# Fitting a nanobody to the MPN domain of CA_C1241

The surface this nanobody covers centers on a short, charged helix near the target's C-terminus, flanked by loops, bits of strand and the N-terminal segment. It belongs to the MPN domain of the UPF0758 protein CA_C1241 from Clostridium acetobutylicum. Every structure and outcome here is computed, with no input from binding measurements.

Target sequence: KITSPKEAANLVMEQLRSFNKEHLYVIMLNTKNIVIKISDVSVGSLNSSIVHPREVYVEPILKHAASIILCHNHPSGDPKPSNEDLNITKRLYECSKFIGIELLDHIIIGDGIYISLKEEGLL

Starting nanobody: QVQLQESGGGLVQPGGSLRLSCAASGFTLSDYGMYWVRQAPEKGLEWVSTIIRGGGSTYYKDSVKGRFTVSRDNAKNTLYLQMNSLKPEDAAQYYCATDYLGYSGIEYRGQGTQVTVSS

The predicted pose of the binder on its target:
């Protein structure tokens, strides 16, 4: 059960912090915030030309997720959001409203530290 | 008990400046992301600026970049928004806020402070 950014980050920290390229994970949750599935949907630098909403949302739709959390890593170890991180988050957030699967957060994983866009008012 | 109190609003001419303050009590301001939102009449809440926890990197809505500066004074547990080159479209009730409670969707905001821009 995932009720906070810290819990979501802890779930994926050890795996994401170790990658030498950016990976985008989608954590799928049911109405009780229980994890249904975690998918790796992108490898390499995140931007709107590589990360398409249909690839993020296809499996959440098929699994009947109530909500999702996005997580990706910065191989540098610094979780500071880039402008590209914010832009893709905004695009996926707008899509979530039409699809009916809530985007709860976007968490950026560094080396043992994280930034939650939700906690920072950037979501 | 967590409380946020905004102050420093007022009437200013176009091109003028104001510095808003947000005094925090009941928590350590630097442990959380802090942000400013605003609400003009007949409009919803609009995000203006964020200062992230810890290191203090700042982010701004495109329409205010270069004109507004968010900062904080950890010794006074106070958040600031320096607003320069004010335009009529900046007139709004300004609130400071933080998302303290996780995914419950509850955020804390103060009562706000009014900024009016008129010639």
């Amino acid at each position: 059960k995932i009720t906070s950014p810290k819990e979501a980050a802890n779930l994926v920290m050890e795996q994401l912090r170790s990658f030498n390229k950016e990976h985008l994970y989608v954590i799928m949750l049911n109405t009780k915030n229980i994890v249904i599935k975690i998918s790796d949907v992108s490898v390499g630098s995140l931007n709107s030309s590589i990360v398409h909403p249909r690839e993020v949302y296809v499996e959440p739709i098929l699994k009947h997720a109530a909500s999702i959390i996005l997580c990706h890593n910065h191989p540098s170890g610094d979780p500071k959001p880039s402008n590209e991180d914010l832009n893709i988050t905004k695009r996926l957030y707008e899509c979530s409203k039409f699809i009916g699967i809530e985007l709860l957060d976007h968490i950026i994983i560094g080396d043992g530290i994280y930034i939650s866009l939700k906690e920072e008012g950037l979501l | 008990q967590v409380q946020l109190q905004e102050s420093g609003g007022g009437l200013v001419q176009p091109g003028g400046s104001l510095r808003l303050s947000c005094a925090a009590s009941g928590f350590t301001l630097s442990d959380y992301g802090m942000y400013w939102v605003r609400q003009a009449p007949e409009k919803g809440l609009e995000w203006v600026s964020t200062i992230i926890r810890g290191g203090g990197s700042t982010y701004y809505k495109d329409s205010v970049k270069g004109r507004f500066t968010v900062s904080r004074d950890n010794a006074k547990n106070t958040l600031y928004l320096q607003m320069n080159s004010l335009k009529p479209e900046d007139a709004a009730q300004y609130y400071c806020a933080t998302d303290y409670l996780g995914y419950s969707g509850i955020e804390y905001r103060g009562q706000g402070t009014q900024v009016t821009v008129s010639s």

Numbering runs sequentially along each chain and follows no antibody scheme. At the start, the binder's Tyr35, Thr50, Ile52 and Arg53 gather around target Glu120, while its Trp47 and Tyr59 meet target Leu122. From CDR3, the third binding loop, Tyr103 reaches the target's N-terminal segment.

## 1. I52Y

With I52Y, the modelled complex seems far more loosely bound. Ile52, in the binder's CDR2, rests against target Glu120, but with tyrosine there the nanobody has no reliable placement. The ring is probably too bulky for the space.

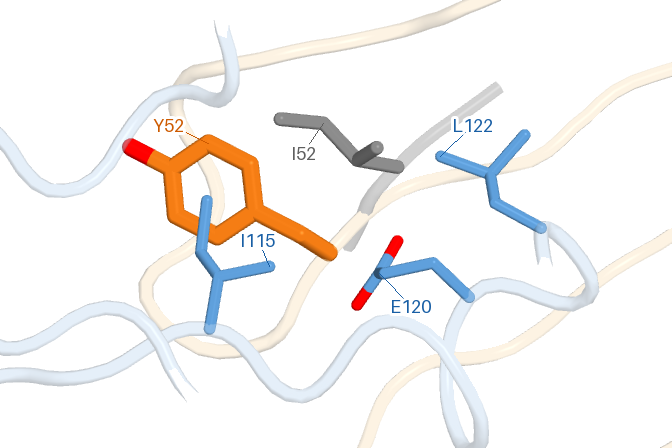
I52Y, with the old side chain in gray, the new one in orange, and target Ile115, Glu120 and Leu122 in blue. Only one of the repeated predictions is pictured each time, with dashes for its possible hydrogen bonds; the text follows the consensus of the predictions, so the two can differ.

## 2. Y35H

The predicted effect of Y35H on binding is strongly unfavorable. Tyr35 of CDR1 lies against target Glu120 and Gly121, and histidine leaves the binding geometry uncertain. Its smaller, more polar ring may cover the end of the helix poorly.

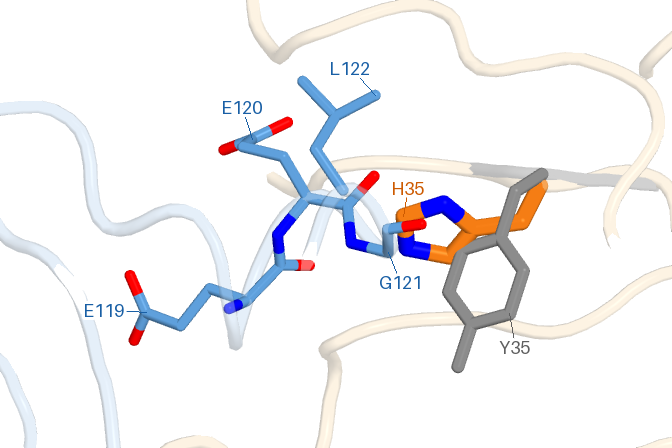
Y35H laid onto the earlier design's pose, with target Glu119, Glu120, Gly121 and Leu122.

## 3. D99N

The binder is altered by D99N, and its predicted grip tightens. Asp99 in CDR3 forms a salt bridge with target Lys118 and touches Glu119. Asparagine stays against Glu119 and hydrogen-bonds to the Lys118 backbone. Shedding a negative charge beside a glutamate may be worth more than the salt bridge. This becomes the best design so far.

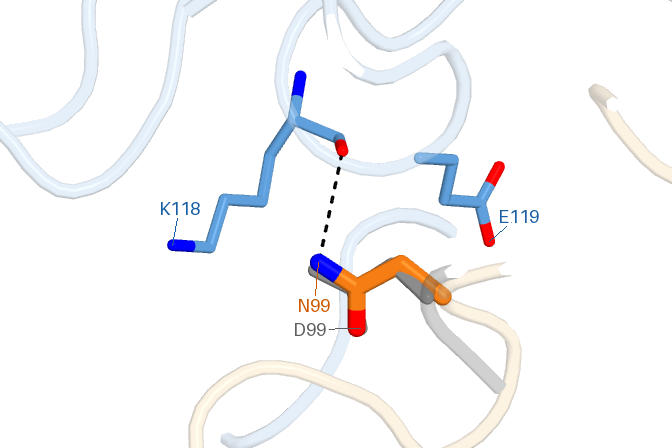
D99N beside target Lys118 and Glu119.

## 4. I106M

With I106M, the modelled complex seems about as tightly bound as before. Neither side chain at this CDR3 position keeps contact with the target, which probably explains the indifference. Ile106 stays.

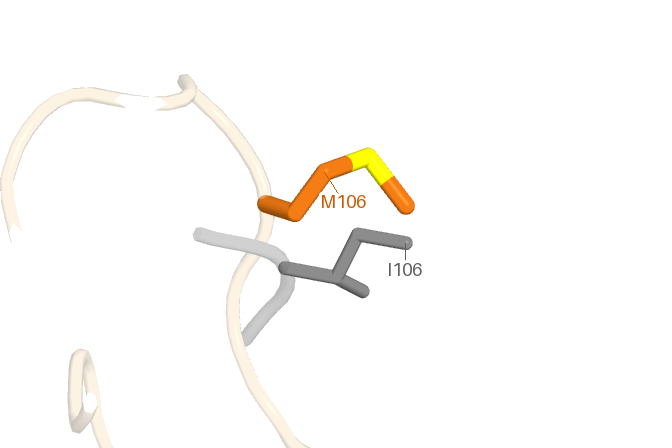
I106M, with no target residue near enough to draw.

## 5. G33H

The computed effect of G33H is strongly unfavorable. Gly33 in CDR1 only grazes target Glu119 and Glu120, yet histidine leaves no dependable bound arrangement. Glycine's lack of a side chain may be what lets the helix come close.

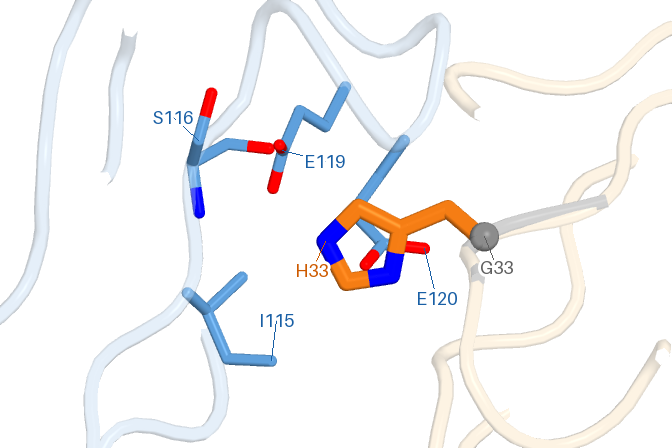
G33H laid onto the earlier design's pose, with target Ile115, Ser116, Glu119 and Glu120.

## 6. G33Y

The G33Y mutation greatly loosens the binder's predicted grip. Glycine's light touch on target Glu119 and Glu120 again gives way to an uncertain placement. A second ring with the same result suggests there is little room here.

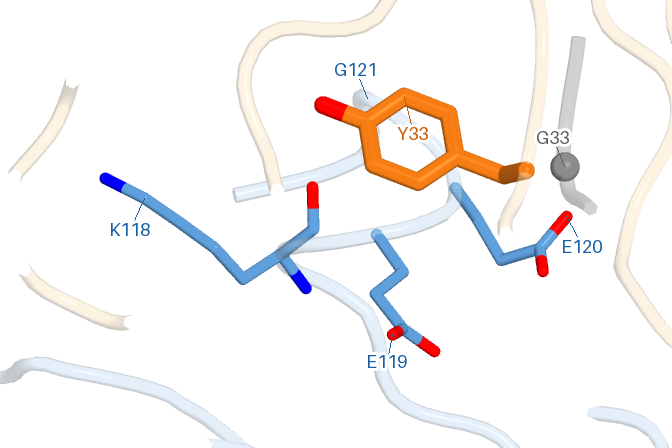
G33Y near target Lys118, Glu119, Glu120 and Gly121.

## 7. Y59N

With Y59N, the modelled complex seems much more loosely bound. Tyr59 in CDR2 hydrogen-bonds to the backbone of target Pro81 and lies across Pro81, Leu86 and Leu122. Asparagine keeps only the Leu122 contact and appears too short and polar for this hydrophobic patch. A new contact between binder Ile52 and target Pro81 does not make up the loss.

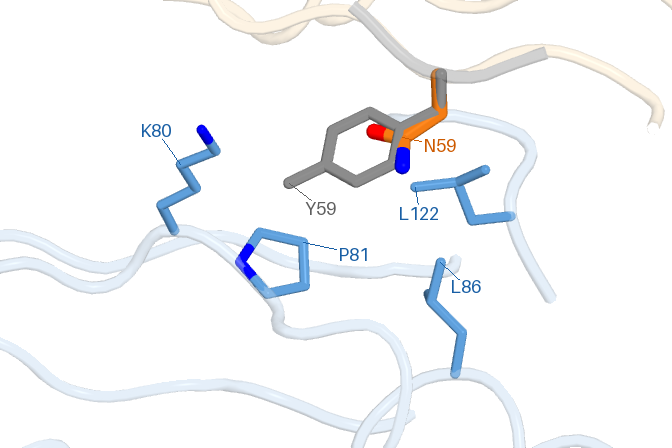
Y59N with target Lys80, Pro81, Leu86 and Leu122.

## 8. Y59Q

Y59Q has an unfavorable predicted effect on binding. Glutamine reaches target Leu86 and Leu122 but loses tyrosine's packing and hydrogen bond at Pro81, while binder Ile52 picks up target Pro81 and Leu122. Glutamine's extra length may explain why it costs less than asparagine.

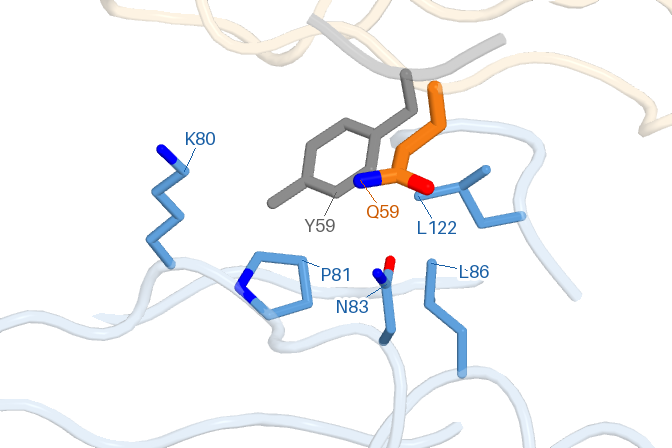
Y59Q with target Lys80, Pro81, Asn83, Leu86 and Leu122.

## 9. Y100M

Altering the binder by Y100M tightens its predicted grip. Neither residue at this CDR3 position makes a lasting target contact, and binder Asn99 even loses its hydrogen bond to the backbone of target Lys118. The contacts do not explain the gain. Y100M joins D99N in the best design so far.

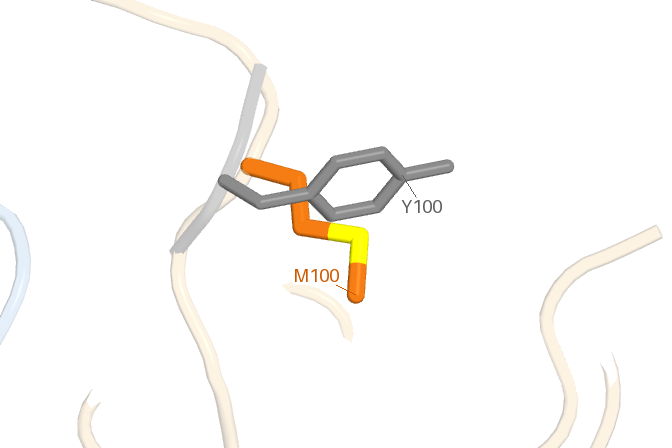
Y100M, with no target residue close enough to show.

## 10. T50G

With T50G, the modelled complex seems far more loosely bound. Thr50 in CDR2 hydrogen-bonds to the backbone of target Glu120 and nestles against Glu120 and Leu122. Glycine does neither, and binder Tyr59 also stops packing against target Pro81. Threonine's pairing of a hydroxyl and a methyl group likely suits this partly polar, partly greasy spot.

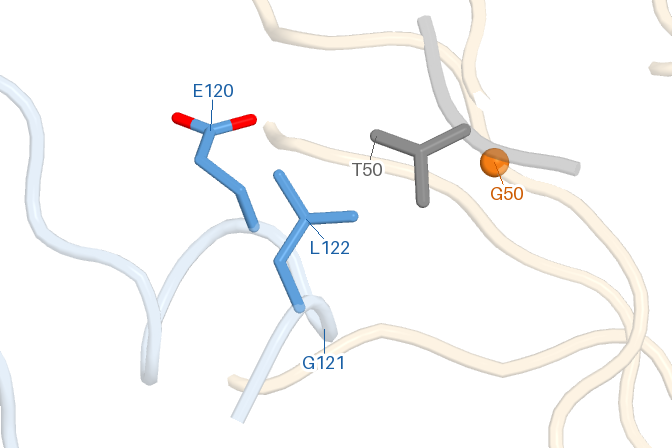
T50G beside target Glu120, Gly121 and Leu122.

## 11. G54I

The computed effect of G54I on binding is favorable. Gly54 in CDR2 has no stable target contact, whereas isoleucine settles onto Ile113 and Ile115 of a target strand. Binder Ile52 now meets Ile115 too. Binder Arg53 loses its salt bridges to target Glu119 and Glu120, so the added hydrophobic burial apparently outweighs them. G54I is carried forward.

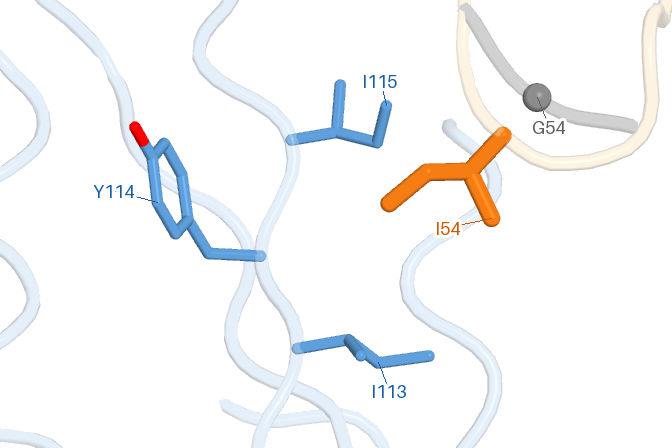
G54I with target Ile113, Tyr114 and Ile115.

## 12. S104F

S104F leaves the binder's predicted grip about as it was. Ser104 in CDR3 just brushes target Thr3, while phenylalanine leans on target Thr3, Asn33 and Leu104. The broader contact brings no clear benefit, for no evident reason, and serine stays.

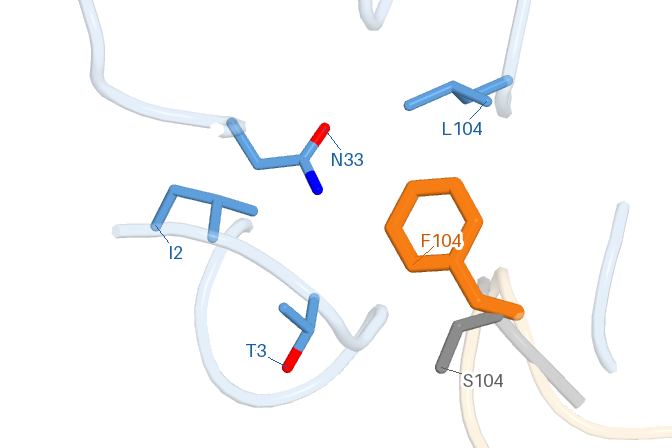
S104F with target Ile2, Thr3, Asn33 and Leu104.

## 13. N99R

With N99R, the modelled complex seems roughly as tightly bound. Asparagine touches target Glu119, whereas arginine lies against target Lys118, bringing two positive charges close. The nearby target glutamates may offset that repulsion. Asn99 is kept.

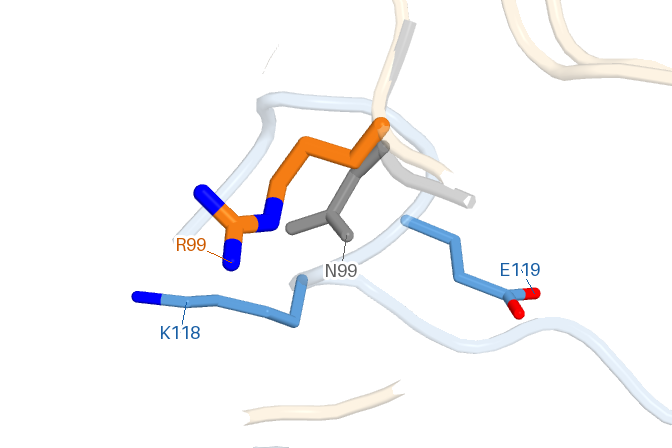
N99R beside target Lys118 and Glu119.

## 14. G102N

The predicted effect of G102N is strongly unfavorable. Gly102 in CDR3 skims target Thr3, Ser4 and Pro5, while asparagine presses against Ser4. That contact alone does not explain the drop, but glycine may allow a close approach or a backbone turn that asparagine hinders.

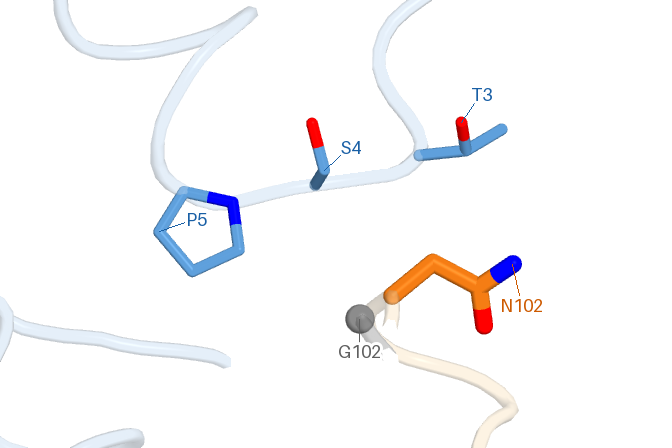
G102N near target Thr3, Ser4 and Pro5.

## 15. N99E

The binder is altered by N99E, and its predicted grip loosens. Glutamate keeps asparagine's contact with target Glu119 and adds Lys118, but it restores the negative charge. Both acidic residues trail asparagine while arginine matches it, which points to repulsion from the target's glutamates.

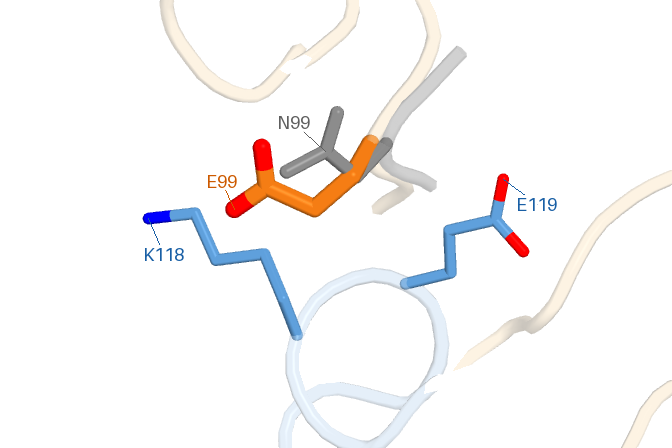
N99E beside target Lys118 and Glu119.

## 16. G33N

With G33N, the modelled complex seems much more loosely bound. Where glycine sits lightly against target Glu119 and Glu120, asparagine yields no trustworthy docking. Even a modest side chain appears to crowd this position.

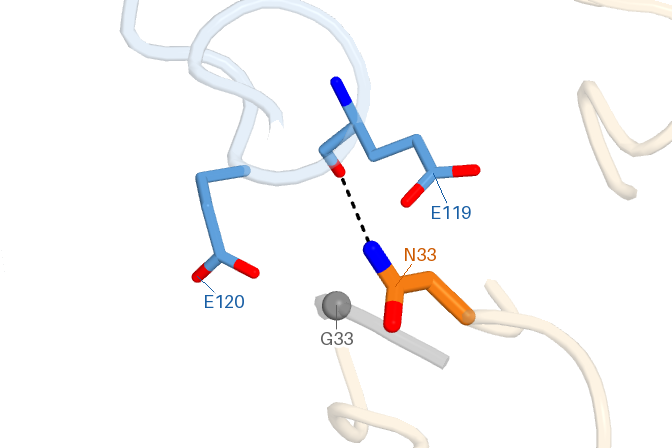
G33N near target Glu119 and Glu120.

## 17. I51V

I51V has essentially no predicted effect on binding. Both side chains at this CDR2 position make only glancing contact with target Glu120, so trimming one carbon probably changes little at the interface. Ile51 stays.

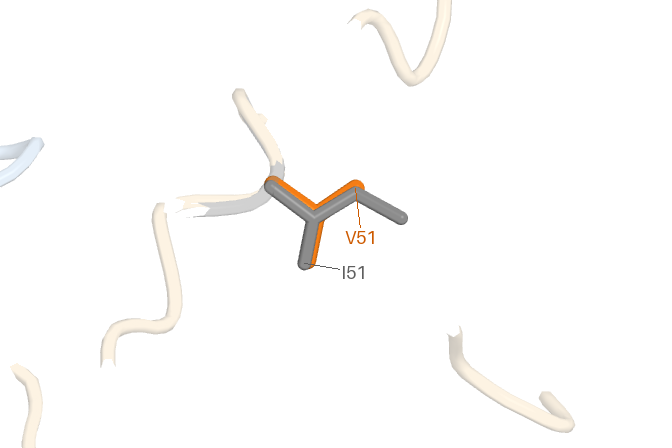
I51V, with no target residue within drawing range.

## 18. I52A

The I52A mutation sharply loosens the binder's predicted grip. In the best design so far, Ile52 fits among target Lys80, Ile115 and Glu120, whereas alanine scarcely reaches Glu120. Taken with I52Y, this suggests a space that alanine underfills and tyrosine overfills.

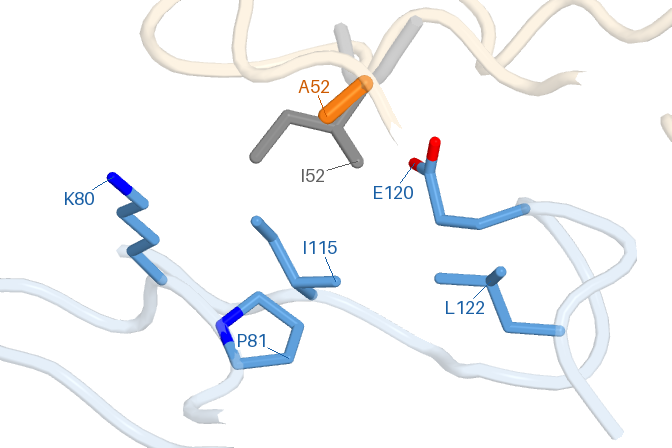
I52A with target Lys80, Pro81, Ile115, Glu120 and Leu122.

## The best design overall

The top variant combines G54I, D99N and Y100M. Its predicted binding is far better than the starting design's, and its interface is modelled with confidence.

Final sequence: QVQLQESGGGLVQPGGSLRLSCAASGFTLSDYGMYWVRQAPEKGLEWVSTIIRIGGSTYYKDSVKGRFTVSRDNAKNTLYLQMNSLKPEDAAQYYCATNMLGYSGIEYRGQGTQVTVSS

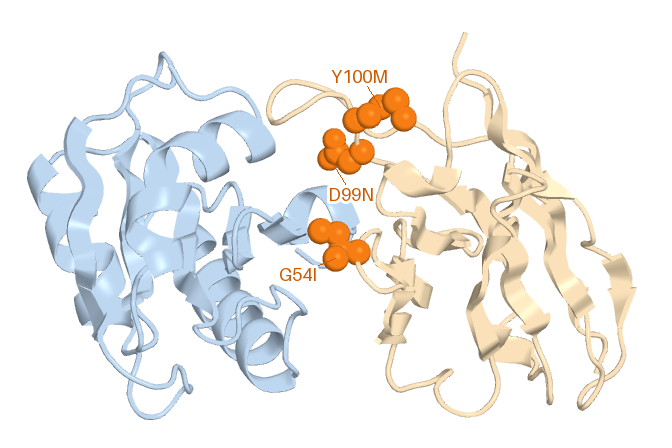
The final complex, with the target in pale blue, the binder in pale orange and the side chains changed by G54I, D99N and Y100M as orange spheres.

## What this target wants from a binder

The predictions favor a snug fit around target Glu120 and Leu122. On the binder, that means tyrosine at 35, a small hydrogen-bonding threonine at 50, a mid-sized hydrophobic residue at 52, and a tyrosine at 59 that reaches the backbone of target Pro81. They also favor isoleucine at 54 to cover target Ile113 and Ile115, a non-acidic residue at 99 and, for unclear reasons, methionine over tyrosine at 100.

Binder Tyr103 packs broadly and hydrogen-bonds to target Thr3 and Asp105, binder Arg53 hydrogen-bonds to target Tyr114 and Glu120, and binder Trp47 covers target Leu122. No variant tests these three.

The predictions argue against adding side chains at binder Gly33 or Gly102, shrinking positions 35, 50, 52 or 59, or putting a large ring at 52. On this surface, they appear to reward a well-matched shape and hydrophobic packing more than salt bridges.